Side-chain replacements in a minibinder against NosL

The target is the nitrous oxide reductase accessory protein NosL from a Calditrichota bacterium.

Target sequence: MKKKFHWLVLWLLGSFLVGGCTPSPAPIRYGQDNCAHCQMLVMDAHFGTELVTDKGKIYVFDSIECLAWHSTASRMPPGQVHSRWVTPVDAPGTLVDAAGAFYLASDNLRSPMGMNLSAFRDESTARSFQQNYGGEVLRWDGVTALVGRRWGQSQ

Starting binder sequence: EELDLEEVKRMSDYEFLRRYPRFYRKFRRNPRKRREYEELALELGLTKKEIFIYIYLYDPDLYRYLISD

Backbone model:
């Protein structure tokens, strides 16, 4: 009886240890966190972004453009990035996976570092904003290409 | 030194960061002023480059500090 009970407790403890190892984002501390690219405060809750490494380190950025630029192979070794997270512009205080998001590049929706990129959870919302503000709807690969062209040309 | 405002307005924000790297580093070492201007930028919808232009125009003592060695 006592030996079987001790084995059950060890089994339950082992189950808890297996469940807790996935790198994940943390809440952004607006007005406190520094952008890992431009070194200014992350102030605007509509534009906060994160990069999470395979080891669980979190880099916070003030904008989609800072995330996109900083996370390229020229700034981070390939294979160290676990996930990237963006704020839907219509849901400040939340983070969604950057790879699944939709984006609008529109000069009528200004962003902190001037690429004027906004994120959305779904395409229909991005298209609705596009109808109202103009601009181009993009996916993540389109965002990185745009930032690379605009910011890479100045090099 | 005098800022060429038309040139700075035409720069990308990345190009601006490379041209004025001391501005951001020295700004971080002055946390009260950094917070003051970052809060103003949020209120007025200014980019980070536009904060620098604002400081040049309206706070020349801080500007001179931020660009100094």
């Amino acid at each position: 009886m006592k030996k079987k009970f001790h084995w059950l407790v060890l089994w339950l403890l082992g189950s808890f240890l297996v469940g807790g190892c996935t790198p994940s984002p943390a809440p952004i501390r607006y007005g406190q966190d520094n952008c890992a690219h431009c070194q200014m405060l992350v102030m605007d809750a509509h534009f906060g972004t994160e990069l999470v490494t395979d080891k669980g380190k979190i880099y916070v950025f003030d904008s989609i453009e800072c995330l996109a630029w900083h996370s390229t192979a020229s700034r981070m070794p390939p294979g160290q990035v676990h996930s990237r997270w963006v704020t839907p512009v219509d849901a400040p205080g939340t983070l969604v996976d950057a790879a699944g998001a939709f984006y609008l590049a529109s000069d009528n929706l200004r962003s902190p570092m001037g690429m004027n990129l906004s994120a959305f959870r779904d395409e229909s919302t991005a298209r609705s904003f596009q109808q109202n503000y103009g601009g181009e709807v993009l996916r993540w690969d389109g965002v990185t290409a745009l930032v690379g062209r605009r910011w890479g040309q100045s090099q | 030194e005098e800022l060429d405002l038309e040139e700075v307005k035409r720069m990308s924000d990345y190009e601006f960061l490379r041209r004025y790297p001391r501005f951001y580093r020295k700004f971080r070492r002055n946390p009260r002023k950094r917070r003051e201007y970052e809060e103003l930028a949020l209120e007025l919808g200014l980019t980070k480059k536009e904060i620098f232009i604002y400081i040049y125009l309206y706070d020349p003592d801080l500007y001179r500090y931020l660009i100094s060695d």

Every verdict on binding here comes from scoring a predicted interface, so neither structures nor outcomes are measured.

The first mutant of the binder is Ser12His/Phe27Met/Leu42Lys/Ile51Val. Phe27 rests on target Met40 and Leu42 on target Asp44, while Ser12 and Ile51 only graze NosL. It scores below the starting design, which remains the current lead. The prediction gives no reliable bound arrangement, and none of the four replacements can be singled out as the cause.

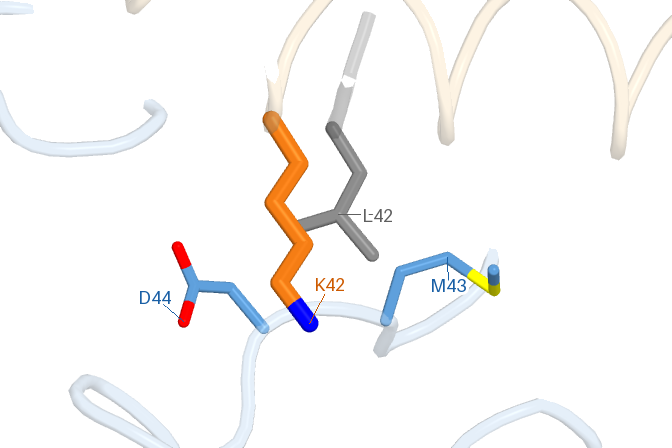
Leu42Lys beside target Met43 and Asp44, with the old side chain gray, the new one orange and target residues blue. Dashes in these pictures mark polar contacts in a single prediction; the discussion ignores those that don't recur across predictions.

Leu17Phe/Glu50Pro changes a leucine lying against target His37, Cys38 and Met113, and a glutamate salt-bridged to target Arg110. The pair is predicted to be harmful. There is no trustworthy complex to inspect, but phenylalanine may crowd its site, while proline removes the charge and could distort the binder's fifth helix.

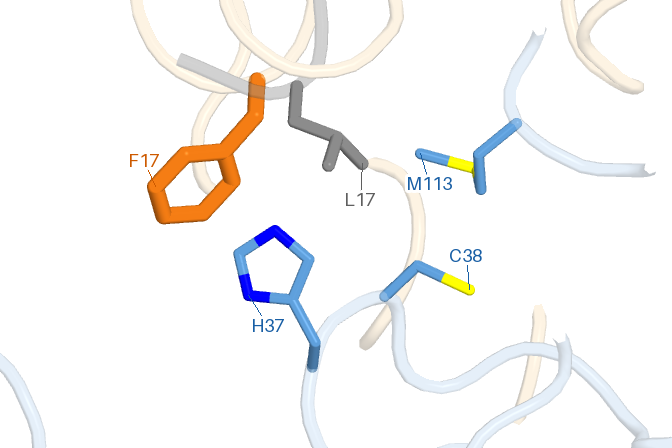
Leu17Phe overlaid on the lead's pose, near target His37, Cys38 and Met113.

In Glu15Arg/Glu38Leu, the first glutamate touches target Ser154. The second, in the binder's fourth helix, lies along target Met40, Leu41 and Met43 and hydrogen bonds to the Leu41 backbone. This mutant is expected to hurt, and its placement is uncertain. Leucine cannot make that hydrogen bond, though the charge reversal at 15 might also contribute.

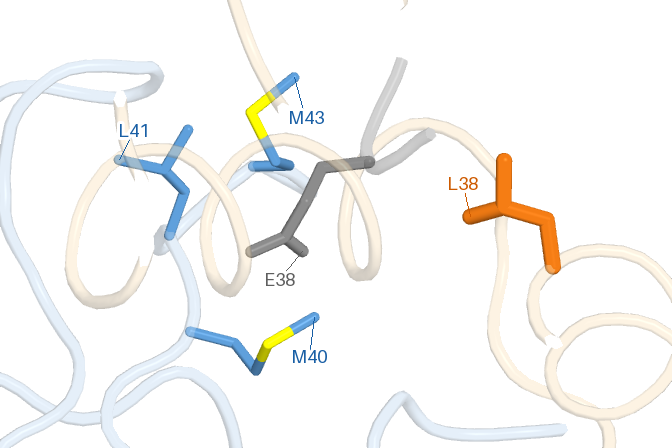
Glu38Leu overlaid on the lead's pose, with target Met40, Leu41 and Met43.

Glu38Arg replaces only the glutamate bonded to target Leu41. It is computed to be unfavorable, with no dependable contacts to read. Arginine is longer and oppositely charged, so it probably cannot meet the target backbone in the same geometry.

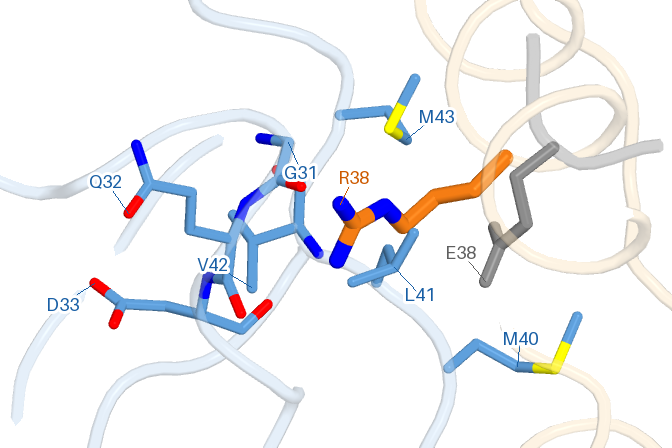
Glu38Arg superimposed on the lead's pose, among target Gly31 to Asp33 and Met40 to Met43.

Arg28Phe/Glu50Met puts hydrophobic side chains where Arg28 hydrogen bonds to target Gln39 and Glu50 pairs with target Arg110. The mutant scores below the current lead and finds no convincing position on NosL. Losing either polar link could be responsible.

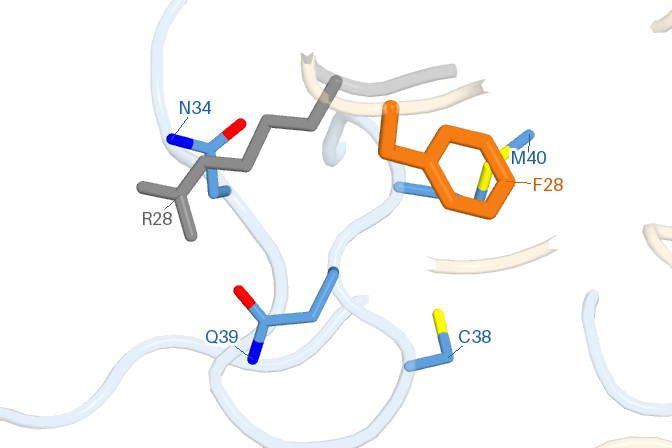
Arg28Phe superimposed on the lead's pose, with target Asn34, Cys38, Gln39 and Met40.

Glu38Leu now appears alone, at the glutamate that spans target Met40, Leu41 and Met43. The replacement is predicted to be harmful even without Glu15Arg. No reliable complex emerges, but the result suggests that this greasy patch also needs a polar partner for its backbone.

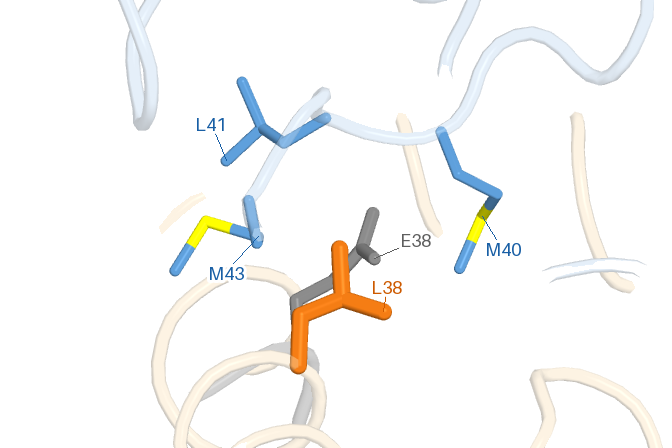
Glu38Leu beside target Met40, Leu41 and Met43.

Arg34Met/Gly45Asp/Lys48Leu/Glu50Asp involves several polar contacts. Binder Arg34 hydrogen bonds to target Asn34 and the Gln39 backbone, while Gly45 and Glu50 both engage target Arg110. Lys48 lies among target Met40, Pro112 and Met113, bonding to the Leu41 backbone and forming a salt bridge with Asp62. The combination is expected to hurt. Its binding mode is unresolved, and the loss could stem from any of the disturbed links.

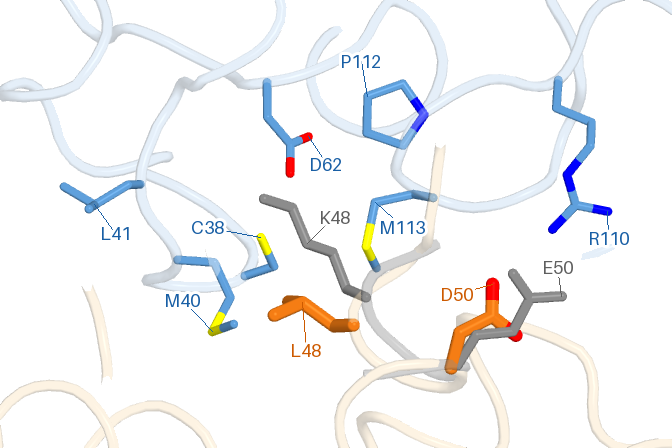
Lys48Leu and Glu50Asp overlaid on the lead's pose, near target Met40, Asp62, Arg110, Pro112 and Met113.

Tyr14Met/Lys48His changes the tyrosine against target His37, Trp69 and Trp151, along with the lysine paired with target Asp62. It scores far above the starting design and becomes the current lead. Met14 keeps the tyrosine's neighbors. His48 trades the salt bridge for a hydrogen bond to Asp62 and gives up the Leu41 bond, while retaining the packing and the backbone bond to target Pro112. Elsewhere, binder Arg18 gains a bond to the Trp151 backbone and binder Phe52 reaches Met40. Either new side chain may fit better, and the credit cannot be divided.

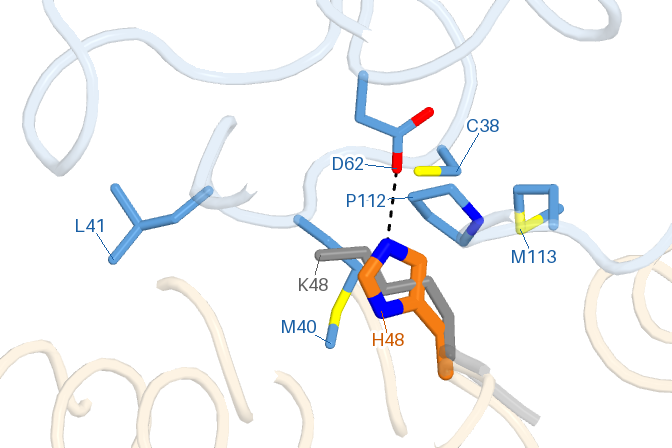
Lys48His among target Cys38, Met40, Leu41, Asp62, Pro112 and Met113.

Glu15Asn alters a residue that now only brushes target Ser154. It is predicted to be harmless but brings no gain, so it is not kept. Asn15 bonds to the backbone of target Gln153 and touches Ser154 and Gln155, while binder Phe52 loses Met40. Contacts with a possibly mobile chain end may be worth little.

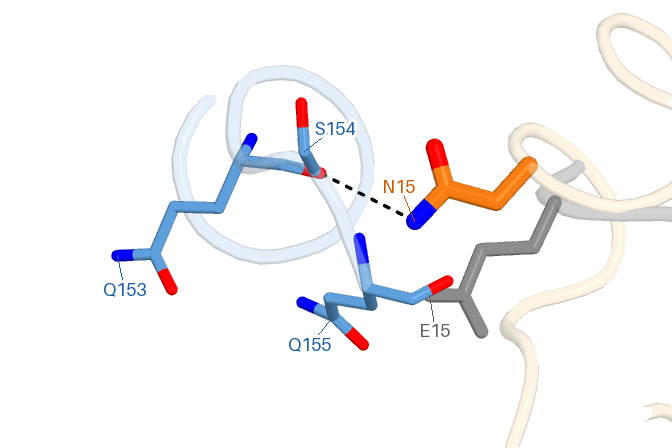
Glu15Asn next to target Gln153, Ser154 and Gln155.

Met14Gln puts an amide where methionine contacts target His37, Trp69 and Trp151. This single replacement is computed to be strongly favorable and is carried forward. Gln14 leaves Trp69, stays against Trp151 and forms a hydrogen bond with His37. A similar reach with a polar tip that suits the histidine is a plausible explanation.

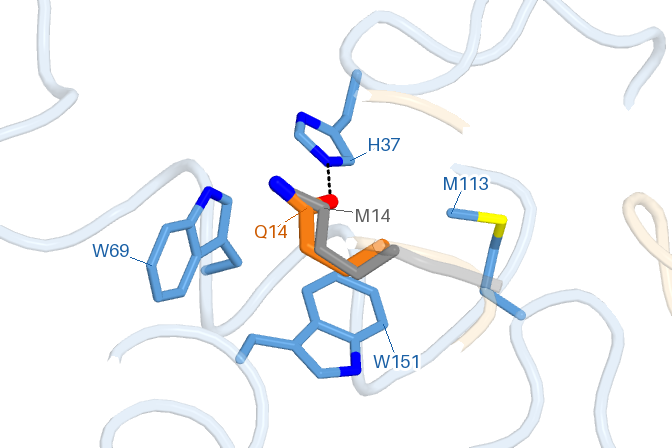
Met14Gln with target His37, Trp69, Met113 and Trp151.

Leu42Phe/His48Leu replaces the leucine on target Asp44 and the histidine bonded to target Asp62. The mutant scores far below the current lead and cannot be placed with confidence. A bulky ring beside Asp44, a poor leucine fit near Asp62, or both could explain it.

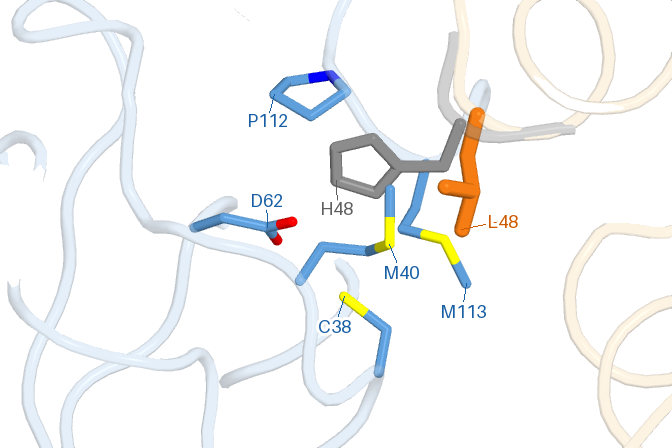
His48Leu overlaid on the lead's pose, with target Cys38, Met40, Asp62, Pro112 and Met113.

Lys9Leu/Gln14Leu/Glu38Gln/Thr47Ser changes the hydrogen-bond partners of target His37 and Leu41, plus Lys9, which has no lasting target contact, and Thr47, which skims the loop around target Pro112. It scores about level with the current lead, which stays. Gln38 preserves the glutamate's packing and backbone bond. Leu14 moves to target Met115 and binder Leu17 loses His37, but binder Arg18 picks up Trp151 and Ser154, and Tyr24 meets target Cys38. Gains may be offsetting losses, so the His37 bond does not look indispensable.

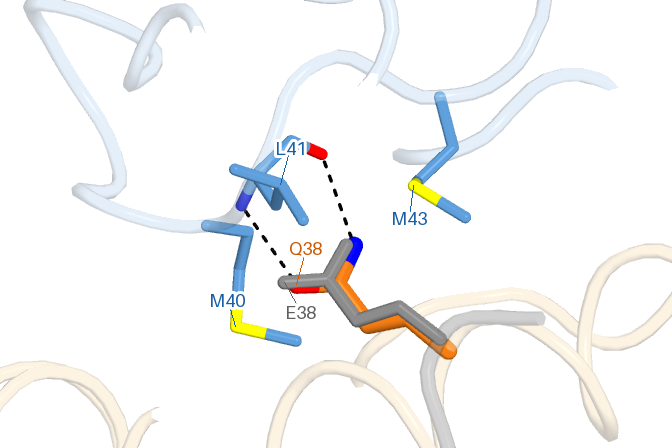
Glu38Gln against target Met40, Leu41 and Met43.

In Arg18Lys/Arg34Gln/Glu38Gln/Leu42Val, the old Arg18 lightly touches target Ser154, Arg34 bonds to target Asn34 and Gln39, Glu38 bonds to target Leu41, and Leu42 sits on target Asp44. The set is predicted to be helpful and becomes the current lead. Lys18 makes no consistent contact, and Gln34 keeps only the packing against Leu41. Gln38 holds the backbone bond, while Val42 touches target Met43 as well as Asp44. A neutral amide may be easier than glutamate to bury among hydrophobic residues, and valine may fit more closely, but neither effect is isolated.

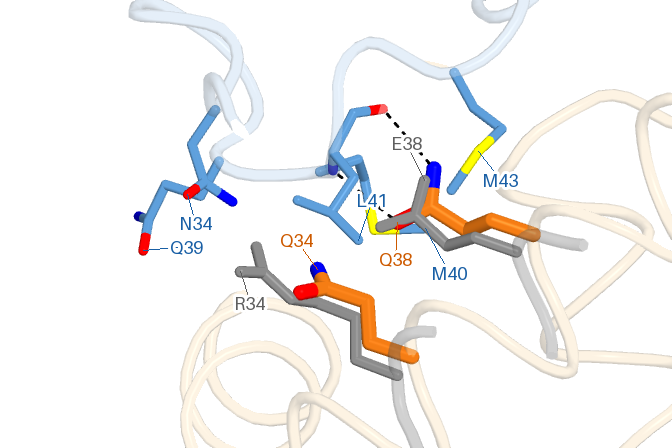
Glu38Gln and Arg34Gln with target Asn34, Gln39, Met40, Leu41 and Met43.

Gln14Arg/Ile51Glu introduces charges at the glutamine bonded to target His37 and an isoleucine at the fringe of target Met40. It is expected to hurt badly. Arg14 lies against target Trp69 and Trp151 without the His37 bond, and Glu51 remains marginal to Met40. The lost bond may matter, as may a carboxylate near a hydrophobic patch.

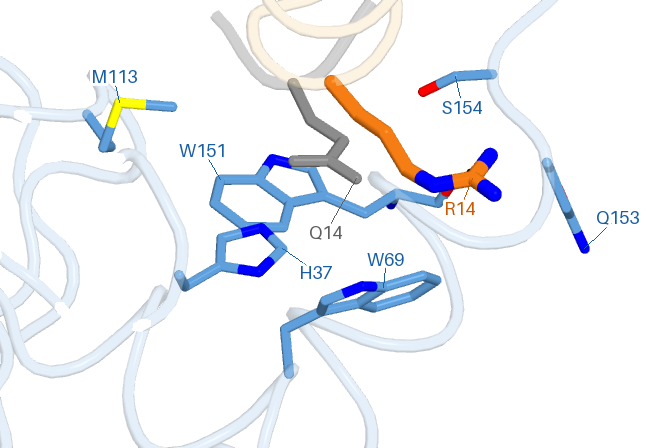
Gln14Arg among target His37, Trp69, Met113, Trp151, Gln153 and Ser154.

Gln34Arg restores the original residue where glutamine simply leans on target Leu41. The reversal is computed to be neutral, and the lead keeps Gln34. Arginine regains its hydrogen bonds to target Asn34 and the Gln39 backbone, so those bonds apparently add little, perhaps because water satisfies the same groups nearly as well.

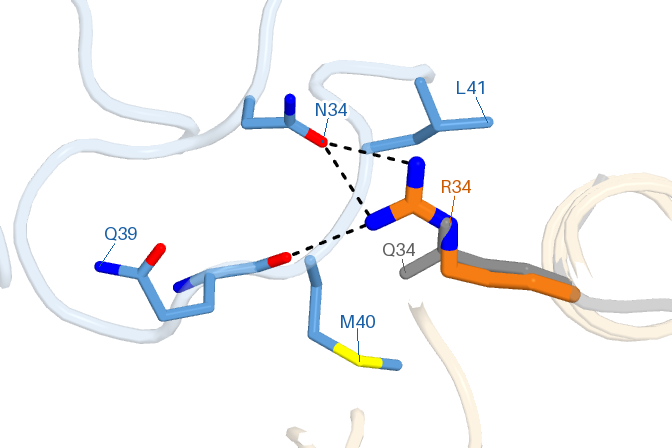
Gln34Arg beside target Asn34, Gln39, Met40 and Leu41.

Gln34Thr/Gly45Tyr/Thr47Trp/His48Tyr shortens the residue on target Leu41 and places large aromatics along another stretch. There, the Gly45 backbone bonds to target Arg110, Thr47 skims the same target loop, and His48 bonds to target Asp62. The mutant is predicted to be very harmful. With no credible complex the reason is a guess, but crowding and the loss of a flexible loop glycine are both candidates.

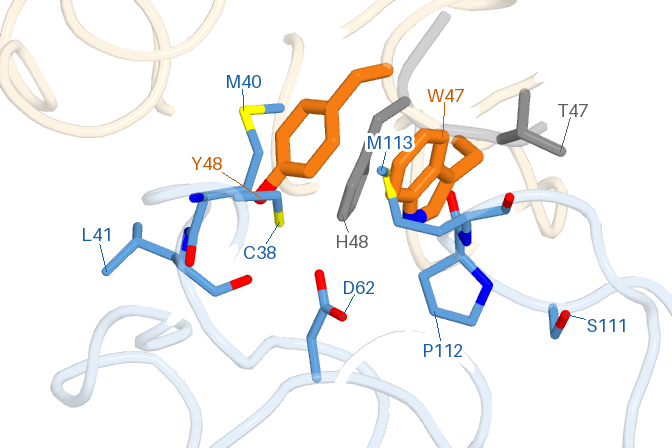
His48Tyr and Thr47Trp superimposed on the lead's pose, near target Met40, Asp62, Ser111, Pro112 and Met113.

Phe27Ile/His48Ile replaces two rings that touch target Met40, the histidine also bonding to target Asp62. The pair scores about the same as the current lead and is not adopted. Both isoleucines contact Met40, and Ile48 keeps target Met113 and the backbone bond to Pro112 while losing Asp62. Binder Thr47 settles onto Pro112, Arg28 shifts from target Asn34 to Gln39, and Leu17 leaves Met113. The Asp62 bond thus seems dispensable in this setting, and shape may matter as much as polarity at 48.

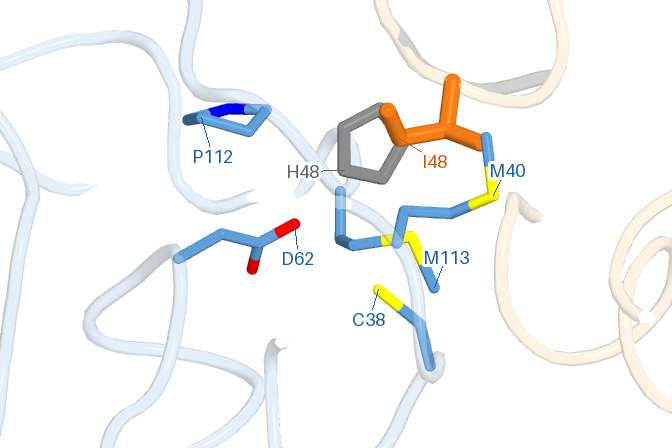
His48Ile with target Cys38, Met40, Asp62, Pro112 and Met113.

Arg35Tyr changes an arginine that bonds to the backbone of target Gly31 and touches target Met43. It is expected neither to help nor to hurt, so arginine stays. Tyr35 lies against target Gly31, Leu41 and Met43, and the broader packing probably makes up for the missing bond.

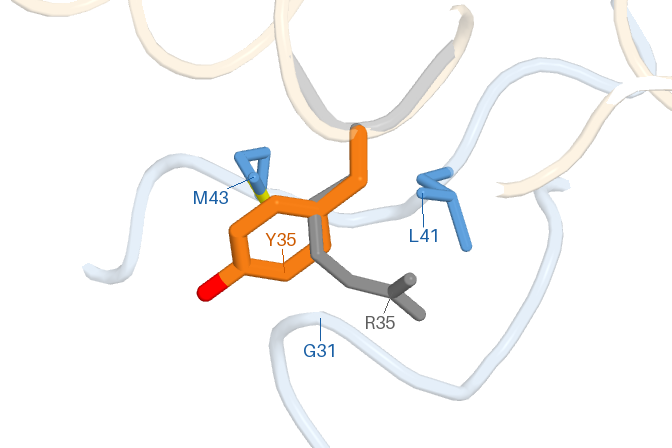
Arg35Tyr against target Gly31, Leu41 and Met43.

The best design overall is Tyr14Gln/Arg18Lys/Arg34Gln/Glu38Gln/Leu42Val/Lys48His relative to the start. It scores far above that design, and its interface is predicted with confidence.

Final binder sequence: EELDLEEVKRMSDQEFLKRYPRFYRKFRRNPRKQREYQELAVELGLTHKEIFIYIYLYDPDLYRYLISD

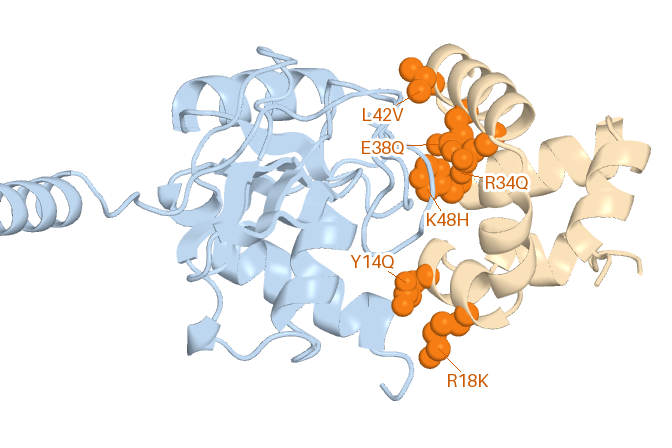
The whole final complex, with the target pale blue, the binder pale orange and side chains that differ from the start as orange spheres.

The predictions favor a binder that covers the target's Met40, Leu41, Met43 and Met113 while offering uncharged hydrogen-bond partners around them. Binder Leu17, Tyr24, Phe27, Val42 and Phe52 supply hydrophobic cover. The clearest single preference is glutamine over methionine at binder position 14, facing target His37, although leucine is tolerated alongside other replacements. Position 38 favors glutamine or glutamate, which can both pack and bond to the target's Leu41 backbone. Position 48 does well with histidine between target Met40, Asp62 and Pro112, and accepts isoleucine when paired with Phe27Ile. Binder positions 15, 34 and 35 are more forgiving, and extra hydrogen bonds there bring no predicted gain.

The predictions argue directly against leucine or arginine at binder position 38. Less certainly, because these only appear in combinations, they disfavor leucine or tyrosine at 48, large aromatics at 42, 45 and 47, arginine at 14 with glutamate at 51, and replacing the Glu50 that pairs with target Arg110.